Designing a minibinder for a bacterial DUF4387 protein

The target is a bacterial DUF4387 domain-containing protein.

Target sequence: MRLRDLASTIRSKNAGVDLITFDILFKTREAYERAKACPALSREGIARLFRIPGDRIYSYVTFDPALAIKFTLRRQRPSGSAGEHDLFGAQQYAPLLDVEVS

Starting binder sequence: SYRLVFKGDKAYLYDENDNYYEFDKDDSIDSLAELPDGSGYVMFLTVKLSDNKYRLFVLILNKDGEVVEVYIYDETQ

The predicted pose of the binder on its target:
């Protein structure tokens, strides 16, 4: 099952000039636990998915009470750098959409 | 024992001693969502403490918008 079909919300936004934050929210605990157990969505899996070193992950949190996975990445270039306008903004969650969750 | 106060474009999270963190609503309020059980809301707030350190606040709000629980995560890269 693709993450886009399992999650209730997948989004990203800029967090200041040098960070991008991501939210993956679920409506059921079953869906959340499946995603939380998925290696592709682990801290290490996220680093591989976005093709970045692990030290560019500022945070990775699984928050059980809200059925949420939240993580934050450091931008390689400051917000608004030439040639990267749309890739650093609202489209940064796109690599998550087709992640296969068993 | 945290209090969240909205004033203009800003949100302020006060601790028990009236120290506070200031957040821009457009940049620092990372997300707000309804809790799955319908009891209220979850809000994620991130502050950068230094070049390699940040703090994530996770606020549980009741249906009146009052902060009832606060969770804090710190990480250094």
């Amino acid at each position: 099952m693709r993450l886009r079909d399992l999650a209730s919300t997948i989004r990203s936004k800029n967090a200041g000039v040098d960070l991008i934050t991501f939210d993956i929210l679920f409506k059921t605990r079953e869906a959340y636990e499946r995603a939380k157990a998925c290696p592709a969505l682990s801290r290490e899996g996220i680093a591989r998915l976005f093709r970045i070193p692990g030290d560019r992950i500022y945070s990775y949190v699984t928050f059980d009470p809200a059925l949420a996975i939240k993580f934050t990445l450091r931008r390689q270039r400051p917000s608004g750098s030439a040639g990267e306008h749309d890739l650093f903004g609202a489209q940064q969650y796109a690599p998550l959409l087709d992640v296969e969750v068993s | 024992s945290y209090r969240l106060v909205f004033k203009g474009d800003k949100a302020y999270l006060y601790d028990e001693n009236d120290n506070y963190y200031e957040f821009d609503k457009d940049d620092s309020i990372d997300s707000l969502a309804e809790l799955p059980d319908g009891s209220g809301y979850v809000m994620f707030l991130t502050v950068k403490l230094s070049d390699n350190k940040y703090r994530l606040f996770v606020l549980i709000l009741n249906k009146d918008g009052e902060v009832v629980e606060v969770y804090i995560y710190d990480e250094t890269q």

Every structure and binding effect described here is computed, and none has been measured.

Could L35M+E75K give the binder a tighter hold on the target? Binder L35 sits in a loop and E75 on strand 7, and neither has known partners, since the starting design cannot be placed reliably. No, the predicted hold is looser. The mutant's position is also uncertain, so contacts offer no explanation.

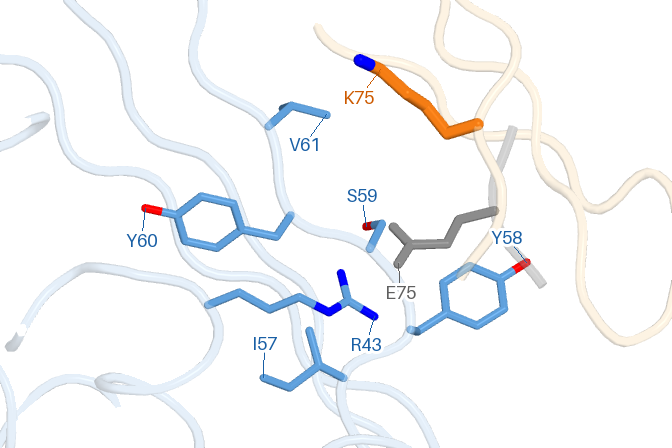
E75K near target Y58, S59 and V61, with the old side chain gray, the new one orange and target residues blue. These views use one predicted model apiece and draw its polar contacts as dashes; the description keeps to bonds found in a majority of the models.

Would D30N+A33L+I60L, on binder strands 4 and 6, hurt the grip? No, predicted binding holds about steady, and the swaps are not kept. The mutant does find a definite position, with L33 against target R11, D23 and L25, L60 against target F63, and N30 lacking a regular partner. Plausible contacts alone need not mean an improvement.

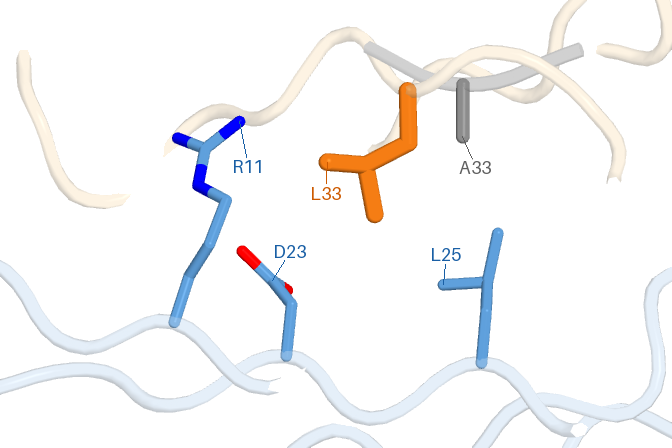
A33L beside target R11, D23 and L25.

Might N52V+E75F+Q77R, which changes two binder loop positions and puts a ring on strand 7, bind more poorly? No, similar binding is expected. The mutant has no dependable placement to interpret, and the starting design remains the parent sequence.

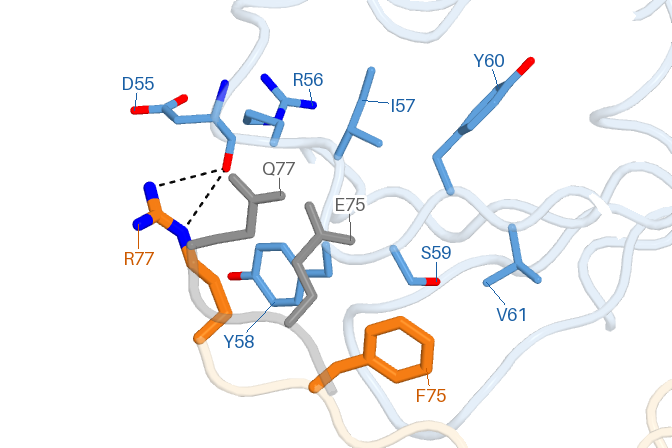
E75F+Q77R near the target stretch from D55 to V61.

Does D30E+Y71F damage binding? It lengthens an acid on binder strand 4 and removes a hydroxyl on strand 7. It does; predicted binding suffers. With the complex unresolved, neither swap can be singled out.

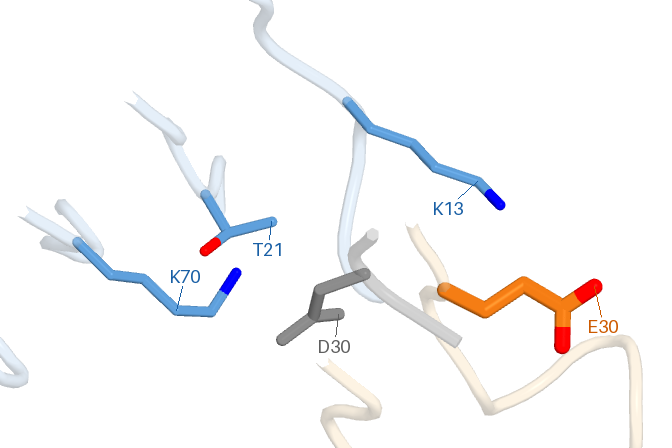
D30E near target K13, T21 and K70.

Can D30S+F44W+T46E out-bind the parent sequence? Binder strand 4 loses a charge, while strand 5 gains a larger ring and an acid. No, it is predicted to fall short, and there is no trustworthy interface to show why.

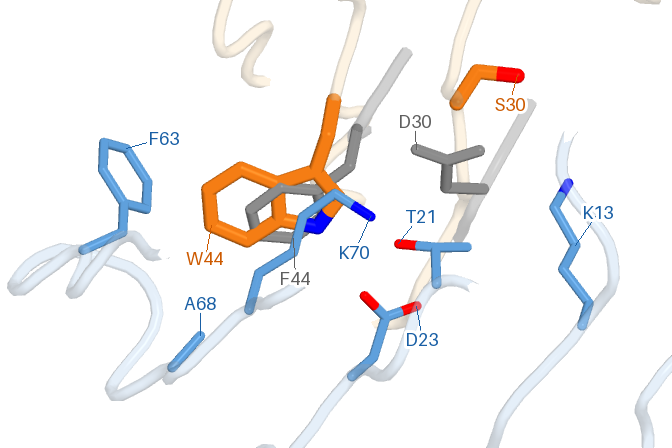
D30S+F44W near target T21, D23, F63 and K70.

In which direction does Y54L+Y73I, replacing tyrosines on binder strands 6 and 7, push binding? Nowhere; the prediction stays about level, so the parent sequence stands. The model does settle, however, with binder L54 on target Y58 and binder I73 on target F63, suggesting that these rings offer nonpolar landing sites.

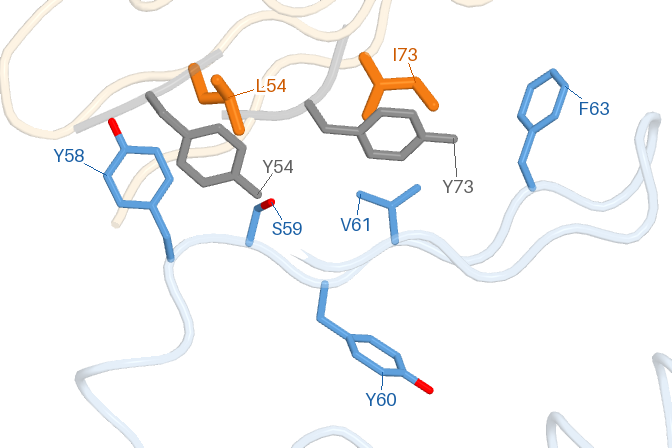
Y54L+Y73I beside target Y58, V61 and F63.

Could L32G+L56K+E75D tighten the hold? It replaces leucines on binder strands 4 and 6 and shortens the acid on strand 7. No, a looser hold is predicted, with no clear placement. Glycine often destabilizes strands and lysine is costly to bury, but these remain guesses.

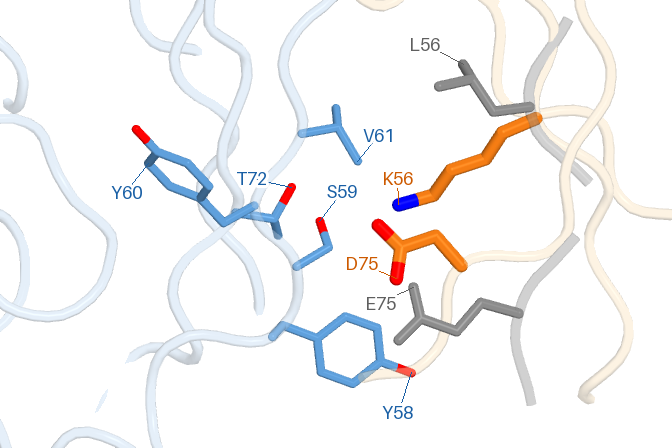
E75D+L56K near target Y58, S59 and T72, with the old binder laid onto the new pose.

Would N19E+V58A, adding an acid to binder strand 3 and trimming a side chain on strand 6, hurt the grip? No, it is predicted to improve it, and this mutant becomes the parent sequence. The binder now has a defined seat, with A58 against target F63, while E19 makes no lasting contact. The smaller alanine may let the target's ring approach the binder's sheet, although neither swap is tested alone.

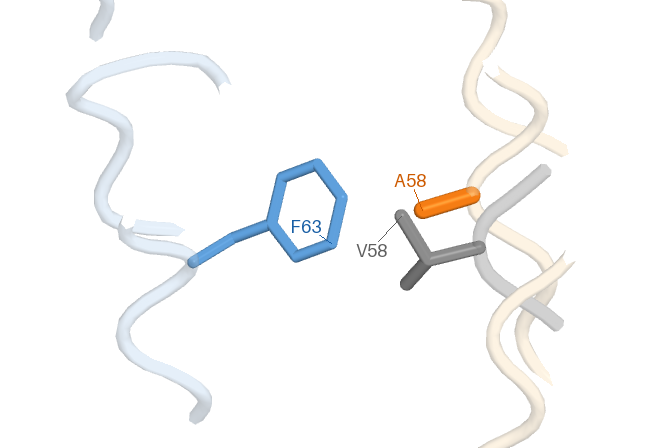
V58A beside target F63.

Might L56Y+T76Q bind more poorly? Binder L56, on strand 6, has no consistent partner, and T76, on strand 7, just grazes target Y58. Yes, far poorer binding is expected, and the defined seat is lost. The larger side chains may crowd the interface, though the blame cannot be divided.

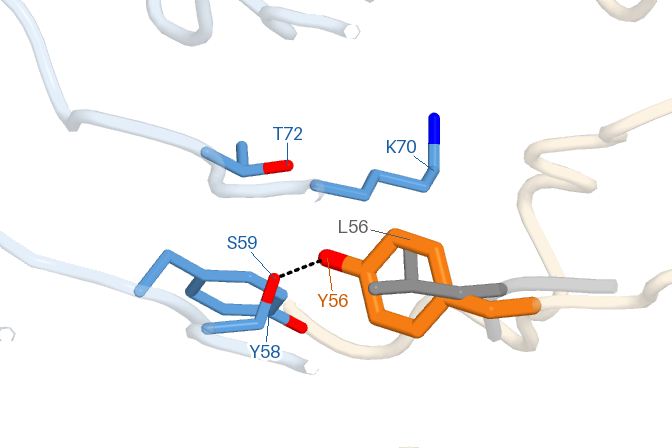
L56Y near target Y58, S59, K70 and T72.

Does D30F+T46F damage binding? Binder D30, on strand 4, rests on target T21 and forms a salt bridge with target K70, while binder T46, on strand 5, meets target A15. It does; modelled binding suffers, and the placement becomes uncertain. Losing the charge pair or forcing in two bulky rings could account for this.

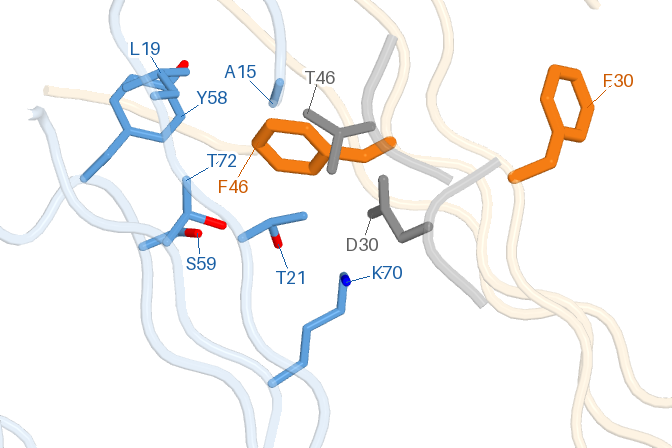
D30F+T46F near target A15, T21 and K70.

Can D30E+K53M+Y73F out-bind the parent sequence? Binder D30 pairs with target K70, binder K53 on strand 6 brushes target Y58, and binder Y73 on strand 7 lies against target V61. No, it falls short in the prediction. E30 keeps the salt bridge and F73 reaches target V61 and F63, but M53 has no stable contact. Elsewhere, binder P36 leaves target A66, binder F44 leaves target A68, and binder Y54 loses its hydrogen bond to target D18. Perhaps the swaps nudge the whole binder, so that local contacts survive at the expense of distant ones.

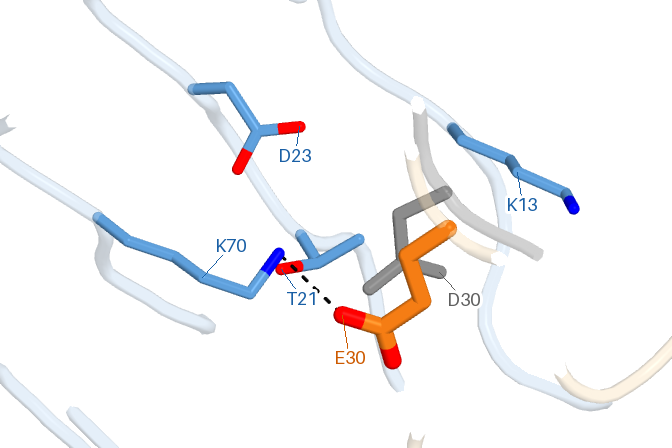
D30E beside target K13, T21, D23 and K70.

In which direction does F44V+D74Y push binding? Binder F44, on strand 5, nestles among target D23, F63, A68 and K70, whereas binder D74, on strand 7, has no regular partner. Predicted binding stays roughly put, and the swaps are dropped. Neither new residue engages the target steadily, and the binder sits differently. The tie therefore compares two arrangements and does not show that F44 is dispensable in the original one.

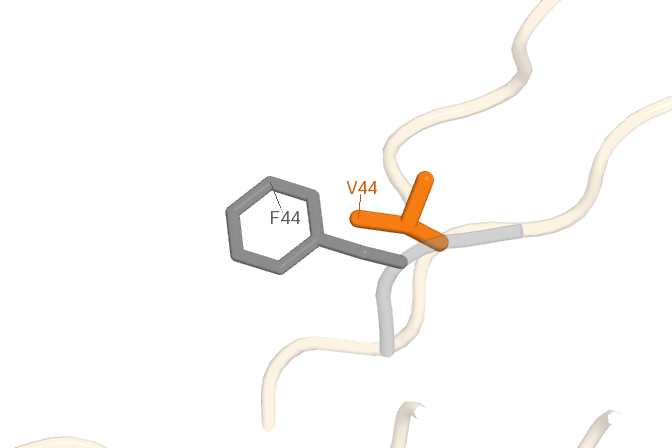
F44V, with the old binder laid onto the new pose and no target residue close enough to draw.

Could S31L give a tighter hold? Binder S31, on strand 4, forms a hydrogen bond with target D23. Yes, a tighter hold is predicted, and S31L joins the parent sequence. Leucine lies against target D23 and L25, and binder V42 gains contact with target F63. This swap comes alone, so it earns the credit. Covering nonpolar surface probably repays more here than a hydrogen bond that water can also supply.

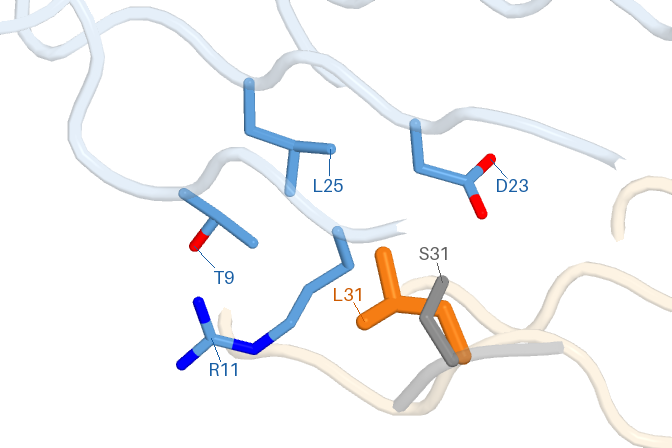
S31L beside target T9, R11, D23 and L25.

Would A11G+D26S+E75Y hurt the grip? Binder A11, on strand 2, has no lasting contact, loop residue D26 skims target K13, and binder E75, on strand 7, leans on target Y58. No, the predicted grip improves greatly, and all three swaps are carried forward.

Y75 spreads across target Y58, S59 and T72, while G11 and S26 engage no more than their predecessors. Binder I60 and Y71 gain target P65, and binder Y73 gains target F63. The binder gives up the D30 salt bridge to target K13, the T46 contact with target A15 and the Y54 hydrogen bond to target D18. The broad tyrosine ring is the likeliest contributor, but it is not isolated. The earlier mutant containing E75F only tied, so the hydroxyl, the companion swaps or an already seated binder may matter.

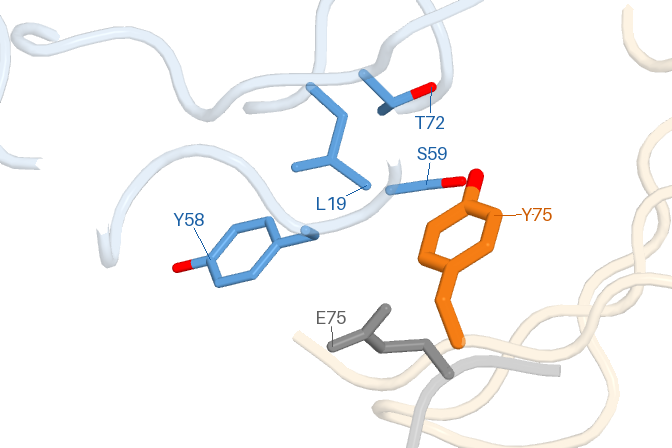
E75Y beside target L19, Y58, S59 and T72.

Might D30G+Y73F bind more poorly? Binder D30 touches target T21 and bridges to target K70, and binder Y73 covers target V61 and F63. Yes, far poorer binding is expected. G30 only brushes target R11, K13 and D23, and F73 has no steady partner. Binder D27, F44 and Y54 also lose their respective contacts with target K13, D23 and L19. Losing the salt bridge and loosening strand 4 is a plausible cause, but both mutants carrying Y73F fare worse, so the hydroxyl may count too.

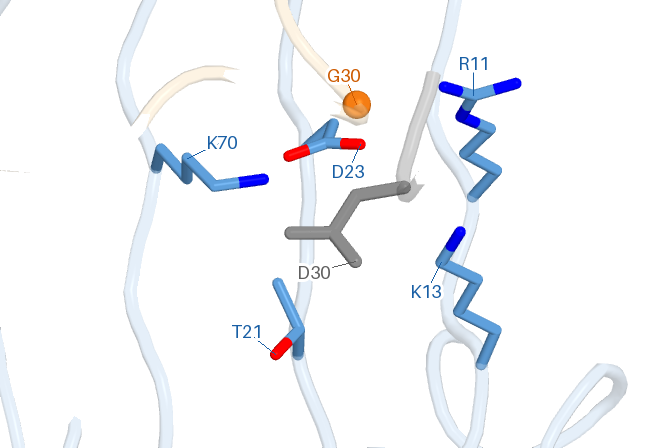
D30G near target R11, K13, T21, D23 and K70.

Does L56I damage binding? Binder L56, on strand 6, now rests against target K70. It doesn't; computed binding is stable, and the parent sequence keeps leucine. Isoleucine, similar in size and chemistry, makes the same contact. Binder D30 regains its bridge to target K13 while binder Y54 leaves target L19, changes that may be minor or may cancel.

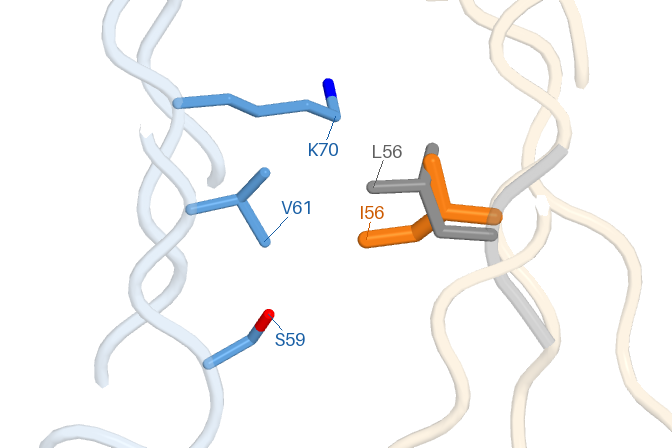
L56I beside target S59, V61 and K70.

Can Y54W+Y75W out-bind the parent sequence? Binder Y54, on strand 6, meets target L19, and binder Y75 covers target Y58, S59 and T72. No, a tie is predicted, and the tyrosines stay. Both tryptophans keep those partners, W75 adds target L19, and binder D30 again bridges to target K13. Tyrosine apparently covers enough of this patch already.

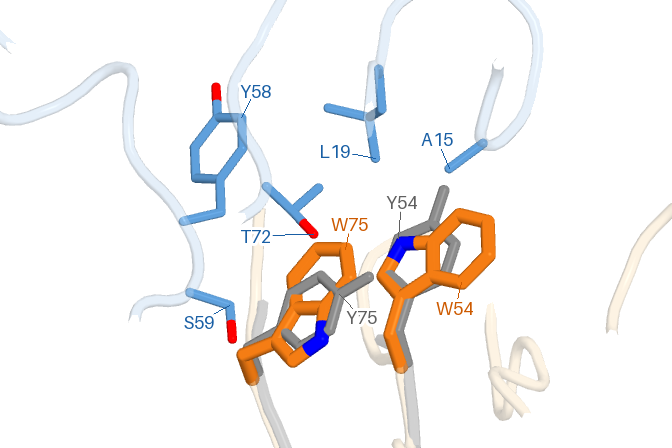
Y54W+Y75W beside target L19, Y58, S59 and T72.

In which direction does D27M push binding? Binder D27, in a loop, makes a backbone hydrogen bond to target K13. Neither way; predicted binding is about the same, and the swap is not kept. Methionine preserves the bond, presumably because a main-chain interaction asks little of the side chain.

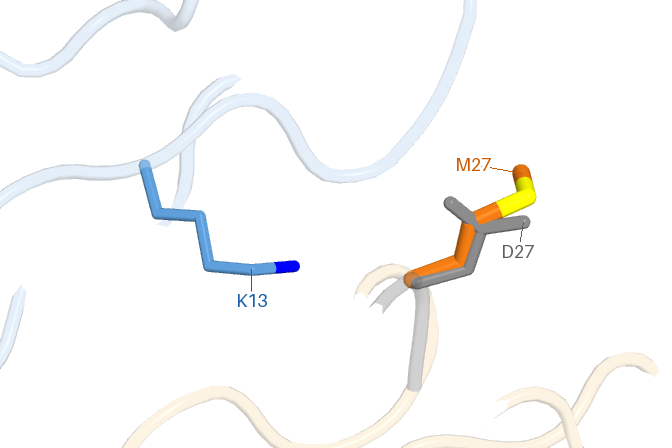
D27M beside target K13.

The best design carries A11G+N19E+D26S+S31L+V58A+E75Y. It has a confidently modelled interface and is predicted to bind far better than the start.

Final binder sequence: SYRLVFKGDKGYLYDENDEYYEFDKSDSIDLLAELPDGSGYVMFLTVKLSDNKYRLFALILNKDGEVVEVYIYDYTQ

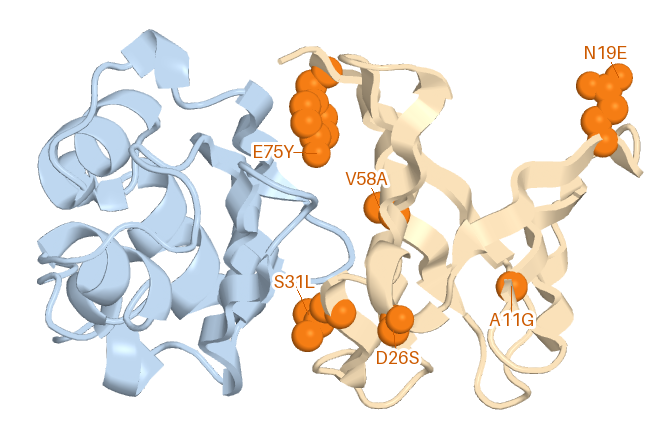
The whole final complex, with the target pale blue, the binder pale orange and side chains that differ from the start as orange spheres.

What, then, does this target want? The predictions favor a largely nonpolar binder sheet laid across the target's strands. Target F63 is the hub, surrounded by binder V42, F44, A58, I60, Y71 and Y73, with a small residue at 58 among larger hydrophobic neighbours. Binder L35 and P36 extend this surface onto the target loop at A66. The models also favor leucine at binder 31, against target R11, D23 and L25, and an aromatic at binder 75, over target Y58, S59 and T72. Tyrosine and tryptophan serve about equally there and at binder 54, beside target L19.

Among the polar contacts, the predictions favor keeping binder D30 opposite target K70, although it was never changed alone. Binder 27 bonds to target K13 through the backbone and accepts either aspartate or methionine, while binder Q77 makes a hydrogen bond to target D18.

The things to avoid are less certain, since they come from combined swaps. The predictions discourage glycine, serine, glutamate or phenylalanine at binder 30, phenylalanine in place of Y73, and lysine or tyrosine at 56, where leucine or isoleucine fits against target K70.